# Side-chain swaps in a nanobody against a DUF3788 domain-containing protein

The target was a DUF3788 domain-containing protein, possibly a single domain of a longer chain, and the binder was a nanobody (VHH).

Target sequence: MLTVIGTKAALWSEFRTYLATHYDHEPNLSIGKKEHDWTIRYRKSGKTLVTLSPEKNGFCVLVVLGKDEVTRAVEADLNPYVKHIFETAKQYHDGRWLWIRPRNKKDIESIKTLLRVKKRPKMTSEK

Starting nanobody: QVQLQESGGGLVQPGGSLRLSCAASGRTDGILLMSWFRQAPGKEREFVAVAAIILDRTFYADSVQGRFTVSRDDAKNTVYLQMNSLKPEDTAVYYCAIGRLSDSGRFKFYWGQGTQVTVSA

Structure prediction before any mutation:
Amino acid sequence: MLTVIGTKAALWSEFRTYLATHYDHEPNLSIGKKEHDWTIRYRKSGKTLVTLSPEKNGFCVLVVLGKDEVTRAVEADLNPYVKHIFETAKQYHDGRWLWIRPRNKKDIESIKTLLRVKKRPKMTSEK
Amino acid sequence: QVQLQESGGGLVQPGGSLRLSCAASGRTDGILLMSWFRQAPGKEREFVAVAAIILDRTFYADSVQGRFTVSRDDAKNTVYLQMNSLKPEDTAVYYCAIGRLSDSGRFKFYWGQGTQVTVSA
């Protein structure tokens, strides 16, 4: 168990298991040259599904939504915390950047809902 | 402060093997990455291999895939680089680089002083 993530280690493990189970995107390290920006990007065919950044006593999940994905996300069932982040997030030319720091399982479920807006998960299999 | 002690470099013939070690001491909480980089004369420092503790996975540069193996001993806070089938182009100073979240929560690499590996007939 990673001590730096602290009390959020169970959420971290649950979310990574969900990604491995429901998507083919593989984790890749992206290490910045200066100021030590590094992230874990779950990527497939040159496209990033989600980005994870470990933090002291937690972690950050970045979901970037393109124009059509933002439109679909308006109708998504998000808990109040994640919905507020979605509604107030800054819009950039390459998408709306949702920086979400999960506090509990309900936050994780809302992040999963956002990922389903971006990319349909594969069928759960018994392998 | 993270203190790094590298060892294992030296002179070896083509086709030979070496094992590098890097022991981390001092502030070892929050280590996320234990990695190796190298720099040949006249070239930029390049990534070689990483034990990504945060993912429980290893990653390798294409040029060393299949020949080098990174491993770690968590009890000793030590990362190793087993280098097999060495080639003259592997000649470089090899640096241990430990990626850690600082007390402020910012990620930073801590670098060793480097150890010379020379592959020559």

The site combined strands bearing the target's Leu29, Ile31, Trp38 and Ile40 with helical residues such as Val4 and Trp12. The nanobody met this hydrophobic surface with Leu32 and Leu33 in CDR1, Ile54 and Leu55 in CDR2, and Leu101, Phe107 and Phe109 in CDR3. Its Arg57 and Asp103 formed salt bridges with target Glu26 and Lys56, respectively. Numbering is sequential along each chain and follows no antibody scheme.

All structures and effects on binding came from computational prediction, and none was measured. Each round started from the running best.

## Round 1: I53K and I54Y

The I53K/I54Y variant was predicted to bind far more weakly than the starting design, which remained the running best. In CDR2, Ile53 had touched target Leu2, while Ile54 had nestled among target residues including Trp12, Trp38 and Ile40. The variant had no reliable placement. Tyrosine may have fitted that hydrophobic cluster poorly, though the new charge next door could also have mattered.

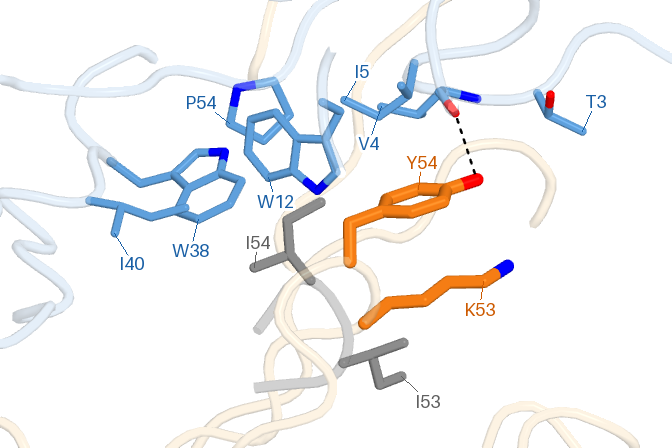
I54Y and I53K near target Trp12, Trp38 and Ile40, with old side chains in gray, new ones in orange and target residues in blue. Dashes in these pictures mark polar contacts in a single prediction; only those that persist from model to model count as bonds in the text.

## Round 2: G30W and R57L

With G30W and R57L, modelled recognition of the target was far poorer than in the running best. Gly30 in CDR1 had only grazed target Val4, whereas Arg57 in CDR2 had paired with target Glu26 and leaned on Pro27. No convincing complex emerged. Leucine cannot form that salt bridge, and tryptophan may have crowded the glycine's surroundings.

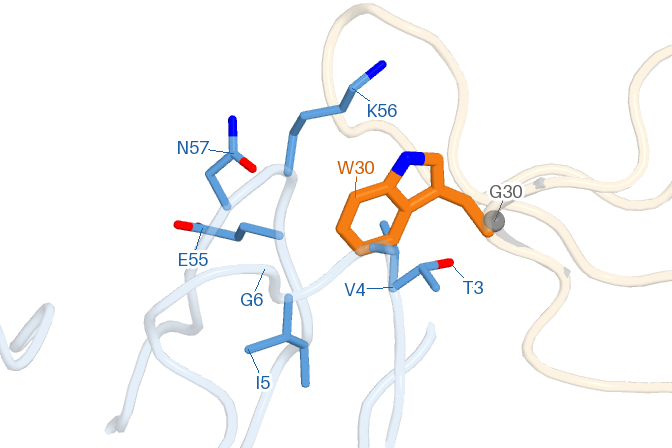
G30W laid onto the earlier design's pose, near target Val4, Glu55 and Lys56.

## Round 3: F107S and F109W

Computed against the running best, F107S with F109W was positive for binding, and both swaps were kept. In CDR3, Phe107 had rested on target His36 and Trp38, and Phe109 on Ile31. Ser107 now hydrogen-bonded with the backbone of target Asp37 and Trp38. Trp109 spread across target Leu29, Ile31, Asp37 and Trp38, also hydrogen-bonding with Asp37.

Between them, the binder's Lys108 gained a salt bridge to target Asp37. A closer fit along this strand probably outweighed some lost CDR2 packing, but neither swap could be credited alone.

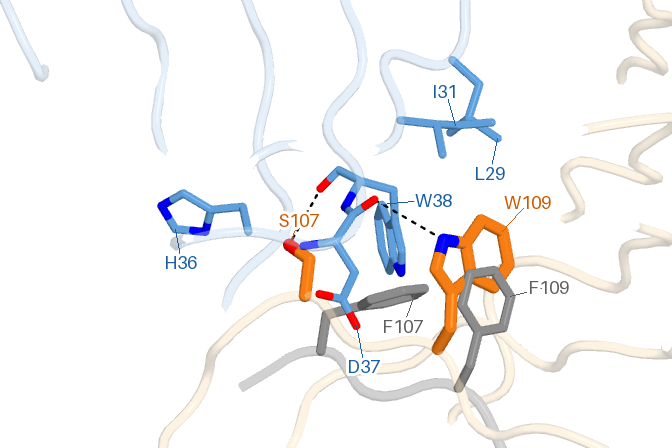
F109W and F107S beside target Leu29, Ile31, Asp37 and Trp38.

## Round 4: W109E

The W109E variant was expected to bind far more weakly than the running best. The swap removed the indole ring that had covered target Leu29, Ile31 and Trp38, and the nanobody could no longer be placed with confidence. Glutamate was probably ill suited both to that nonpolar patch and to the target's acidic Asp37.

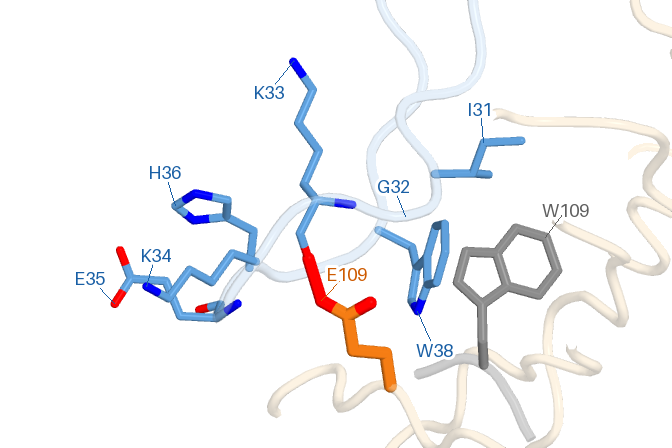
W109E near target Ile31, Glu35, His36 and Trp38.

## Round 5: L33Y and L55R

In the L33Y/L55R variant, predicted recognition fell far below that of the running best. The binder's Leu33 had lain against target Leu29 and Trp38, and its Leu55 against Pro27 and Ile40. The new binding geometry was uncertain. Both swaps brought polar groups to nonpolar contacts, where shedding water may have been costly.

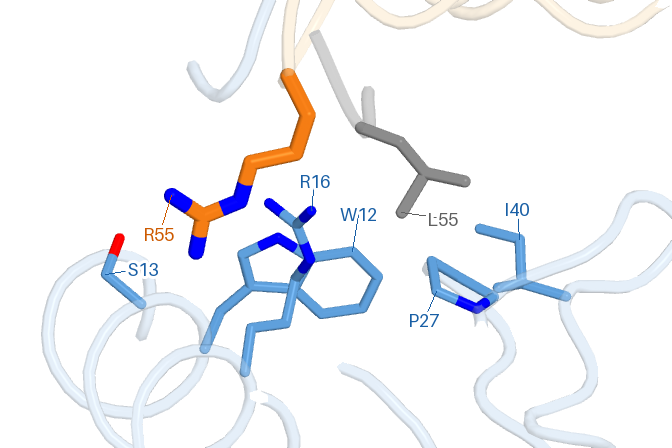
L55R overlaid on the earlier design's pose, near target Trp12, Arg16, Pro27 and Ile40.

## Round 6: K108M

The computed outcome of K108M was negative for binding relative to the running best. Lys108 in CDR3 had made a salt bridge with target Asp37 and a backbone hydrogen bond to Trp38. Methionine touched target His36 instead, and the binder's Ser107 and Trp109 also lost hydrogen bonds. Its Arg106 took over the salt bridge, apparently without making up for the disrupted network.

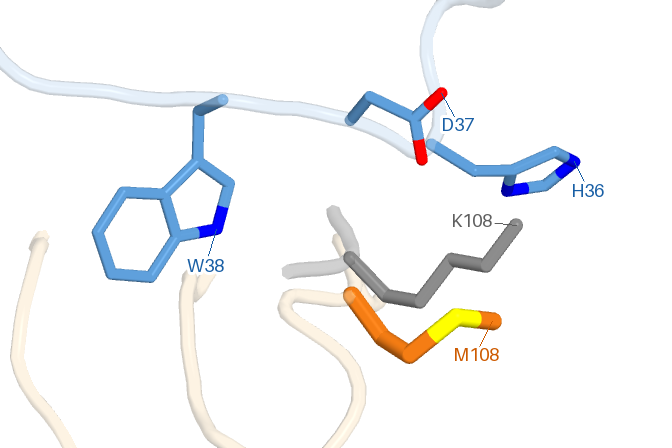
K108M beside target His36, Asp37 and Trp38.

## Round 7: L101F and S107L

Weaker binding than the running best was predicted for L101F with S107L. In CDR3, Phe101 met the same target residues as leucine had: Val4, Pro54, Glu55 and Lys56. Leu107 still touched target Trp38 but lacked serine's hydrogen bonds to the strand backbone. That loss was a plausible cause, although the bulkier ring at 101 may have contributed.

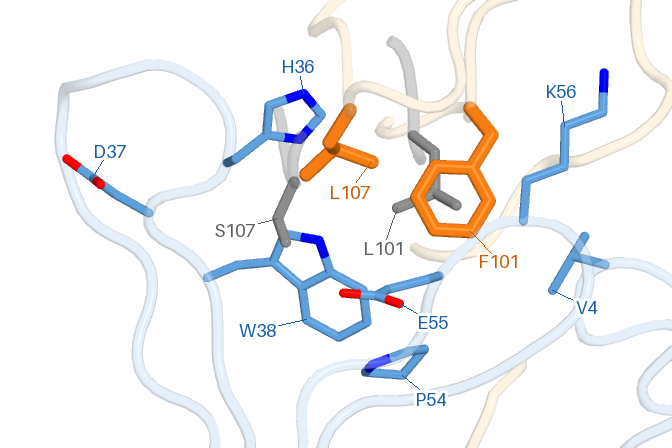
L101F and S107L near target Val4, Asp37, Trp38 and Pro54.

## Round 8: I54S

With I54S, modelled recognition was much poorer than in the running best. The binder's Ile54 had been seated against target Trp12 and Ile40, and without it no dependable arrangement was found. This lone swap suggested that the patch needed hydrophobic bulk that a small, polar serine could not supply.

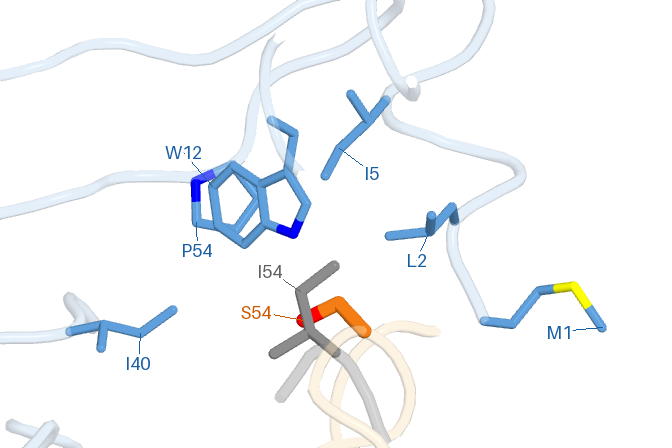
I54S near target Trp12, Ile40 and Pro54.

## Round 9: L33W and W109N

Computed against the running best, L33W with W109N was about flat for binding, and neither swap was kept. In CDR1, Trp33 retained leucine's contacts with target Leu29 and Trp38 and added Ile31. Asn109 gave up tryptophan's broad packing and hydrogen-bonded to the backbone of target Lys34 and Glu35, while the binder's Lys108 switched its salt bridge from Asp37 to Glu35. The new ring and polar contacts may together have replaced what was lost.

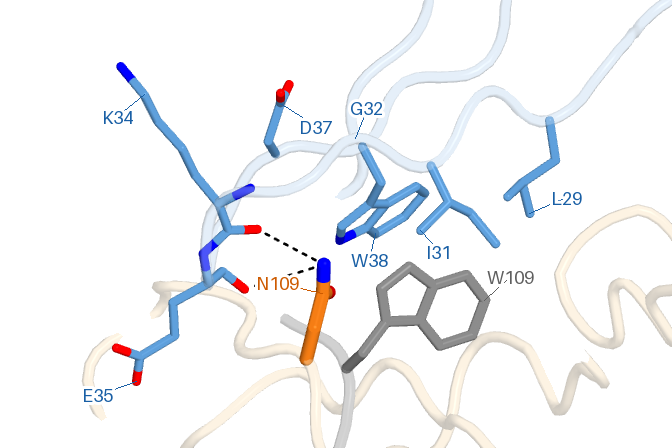
W109N beside target Ile31, Lys34, Glu35 and Asp37.

## Round 10: L32N and L33K

The L32N/L33K variant was expected to bind much more weakly than the running best. Both CDR1 leucines had pressed against target Trp38, with Leu32 also reaching target Pro54 and Leu33 reaching target Leu29. No trustworthy pose remained, probably because an amide and a charged amine were poor partners for this hydrophobic surface.

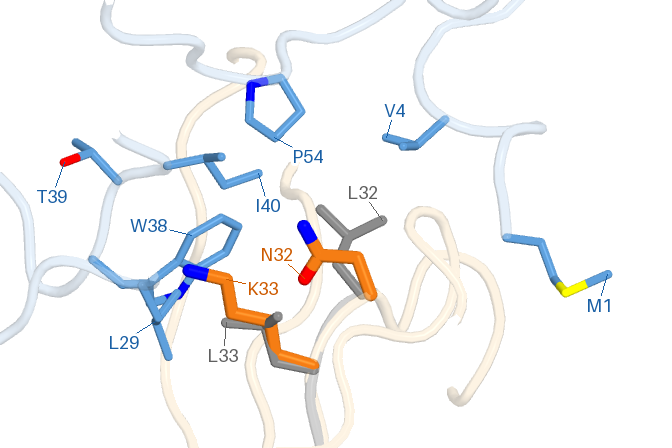
L33K and L32N laid onto the earlier design's pose, near target Leu29, Trp38 and Pro54.

## Round 11: G99S

In the G99S variant, predicted recognition improved over the running best, and the swap was carried forward. Gly99 in CDR3 had scarcely reached target Trp38, whereas serine both packed against it and formed a hydrogen bond. The small side chain seemed to fill unused space. Elsewhere, the binder's Asp103 gained a salt bridge with target Lys56, while its Leu101 lost some packing.

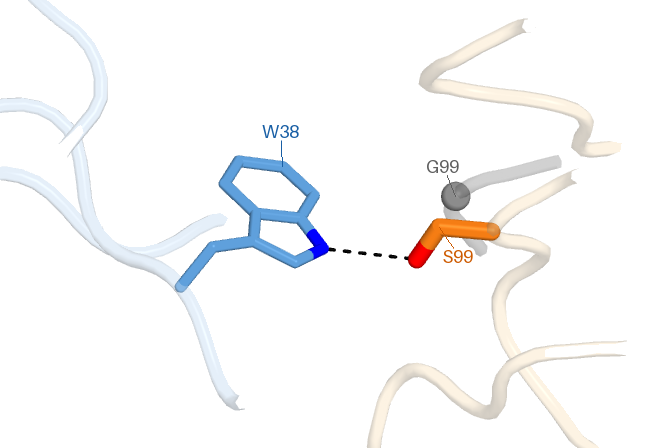
G99S beside target Trp38.

## Round 12: S102G and G105Q

The computed effect of S102G with G105Q was positive for binding, making this variant the running best. In CDR3, position 102 only brushed target Lys56 before and after. Position 105 went from marginal contact to a backbone-to-backbone hydrogen bond with that lysine, and the binder's Leu101 regained target Pro54. Since the new bond did not use glutamine's side chain, either swap may have acted by reshaping the loop.

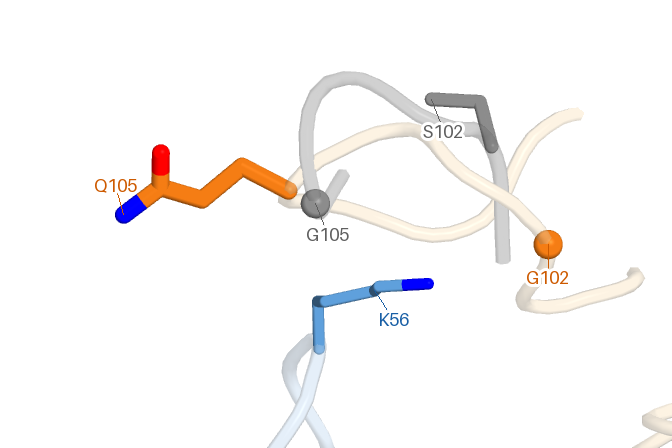
G105Q and S102G beside target Lys56.

## Round 13: L33E and R106K

Far weaker binding than the running best was predicted for L33E with R106K. The binder's Leu33 had covered target Leu29 and Trp38, while its Arg106 had no consistent partner. The variant could not be positioned reliably. A carboxylate on the hydrophobic patch seemed a likelier cause than the conservative lysine swap, though neither was tested alone.

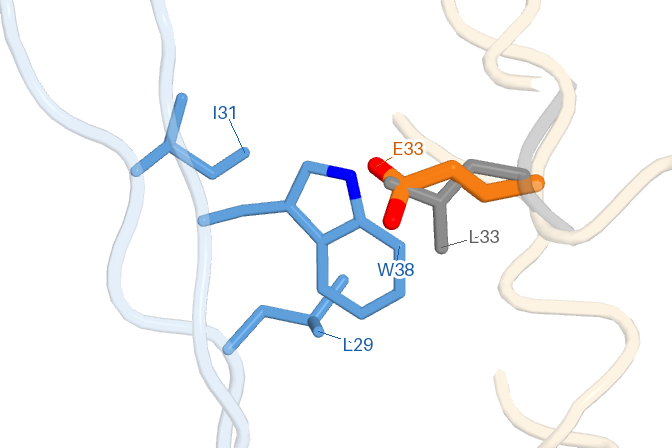
L33E overlaid on the earlier design's pose, near target Leu29, Ile31 and Trp38.

## Round 14: L101N and Q105D

With L101N and Q105D, modelled recognition was poorer than in the running best. The binder's Leu101 had fitted against target Val4, Pro54, Glu55 and Lys56. Asparagine kept only the Val4 packing, adding hydrogen bonds to the target backbone, while Asp105 lost the bond to target Lys56. The new polar contacts apparently did not repay these losses.

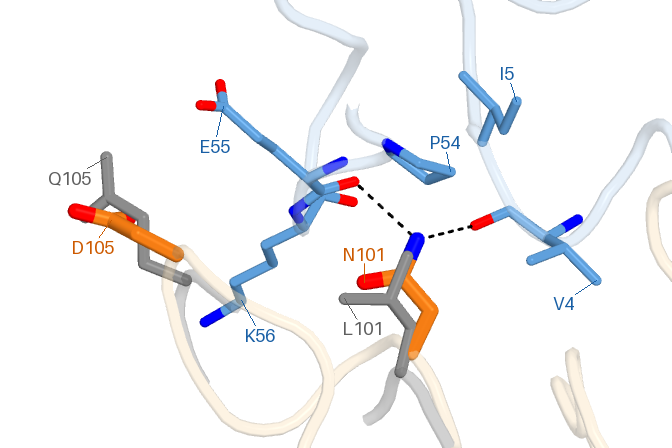
L101N and Q105D near target Val4, Pro54, Glu55 and Lys56.

## Round 15: S107Y

Computed against the running best, S107Y was negative for binding. The binder's Ser107 had been hydrogen-bonded to target Trp38. Tyrosine lay against that residue instead and bonded to the backbone of target Pro54, which lost contact with the binder's Leu32 and Leu101. The larger ring may have displaced its neighbours.

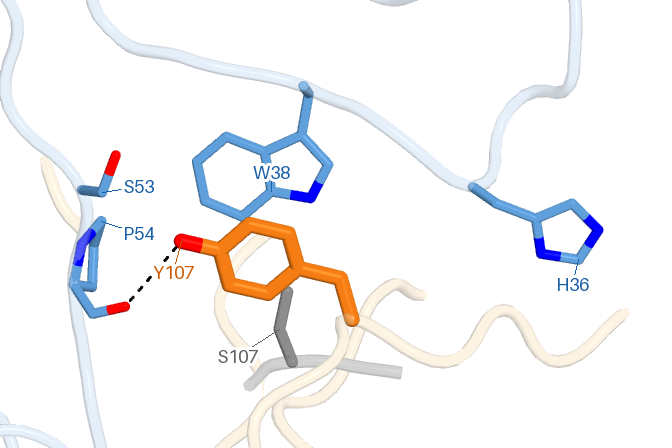
S107Y beside target His36, Trp38 and Pro54.

## Round 16: G30V and I54M

The G30V/I54M variant was expected to bind far more weakly than the running best. In CDR1, Val30 made only glancing contact, as glycine had. In CDR2, Met54 kept target Trp38 and Ile40 but lost isoleucine's contacts with Met1, Trp12 and Pro54. Isoleucine's branched shape may therefore have mattered, although valine could also have strained CDR1.

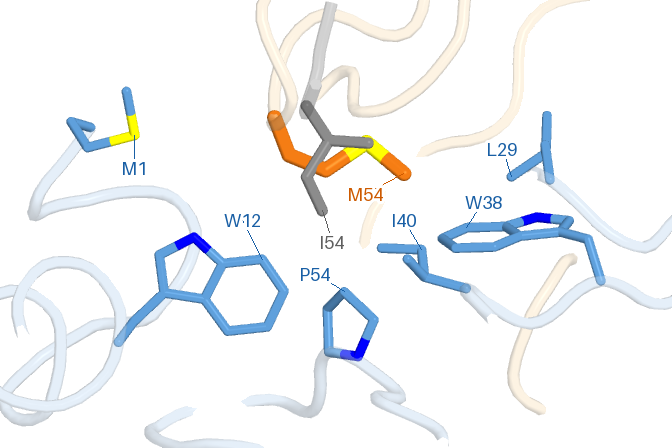
I54M among target Met1, Trp12, Trp38, Ile40 and Pro54.

## Round 17: D103S and W109F

In the D103S/W109F variant, predicted recognition was poorer than in the running best. Binder position 103 hardly touched target Lys56 with either side chain. Phe109 kept the packing against target His36 and Trp38 and added Glu35, but lacked tryptophan's hydrogen bond to the His36 backbone. Losing the indole donor may have hurt, as may removing a negative charge near Lys56.

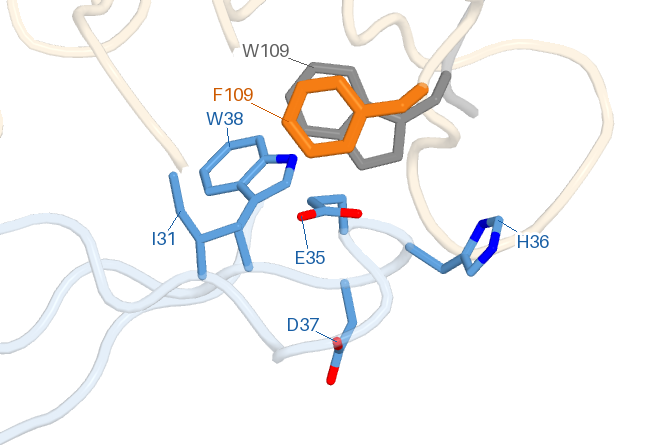
W109F beside target Glu35, His36 and Trp38.

## Round 18: G30E and F59L

The computed outcome of G30E with F59L was strongly negative for binding relative to the running best. Binder position 30 stayed peripheral, while Leu59 in CDR2 kept phenylalanine's contact with target Leu29 but lost Asn28. The binder's framework residues Phe37 and Trp111 also came away from target His36, although salt bridges to target Glu35 and Asp37 appeared. These mixed changes did not clearly explain so large a drop.

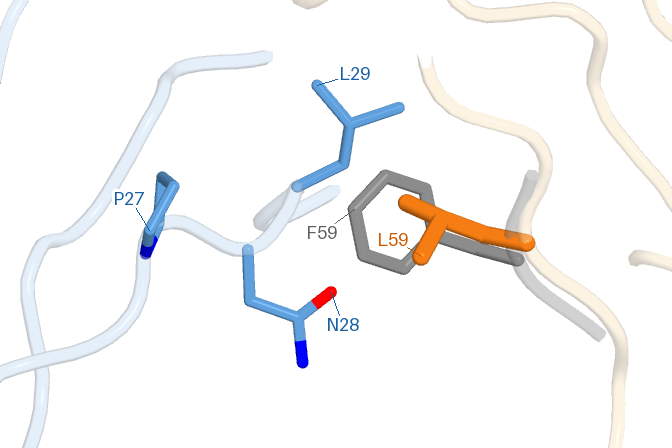
F59L beside target Pro27, Asn28 and Leu29.

## Final design: G99S, S102G, G105Q, F107S and F109W

The overall best was the round 12 design, whose swaps all lay in CDR3. It was predicted to bind far better than the start, with a confidently modelled interface.

Final nanobody: QVQLQESGGGLVQPGGSLRLSCAASGRTDGILLMSWFRQAPGKEREFVAVAAIILDRTFYADSVQGRFTVSRDDAKNTVYLQMNSLKPEDTAVYYCAISRLGDSQRSKWYWGQGTQVTVSA

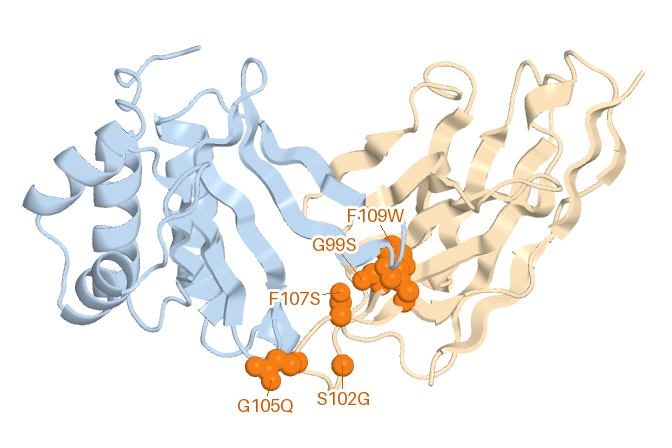
The whole final complex, with the target in pale blue, the binder in pale orange and side chains that differ from the start as orange spheres.

## What the predictions favored

The predictions favored hydrophobic cover for the target's Trp38 and its surroundings. The binder's Leu32 and Leu33 supplied this in CDR1, its Ile54 and Leu55 around target Ile40, and its Leu101 at target Val4 and Pro54. Every favored design also kept Arg57 opposite target Glu26 and Phe59 in CDR2.

In CDR3, they favored small hydrogen-bonding serines at 99 and 107 beside target Trp38, lysine over methionine at 108, and a loop whose backbone at 105 reached target Lys56. Tryptophan at 109 offered both packing and hydrogen bonding, although asparagine kept pace when paired with tryptophan at 33.

Single swaps argued against serine at 54, tyrosine at 107 and glutamate at 109. Paired swaps argued, less directly, against replacing Gly30, putting charge at 33 or 55, and trading the leucines at 32 or 101 for polar side chains.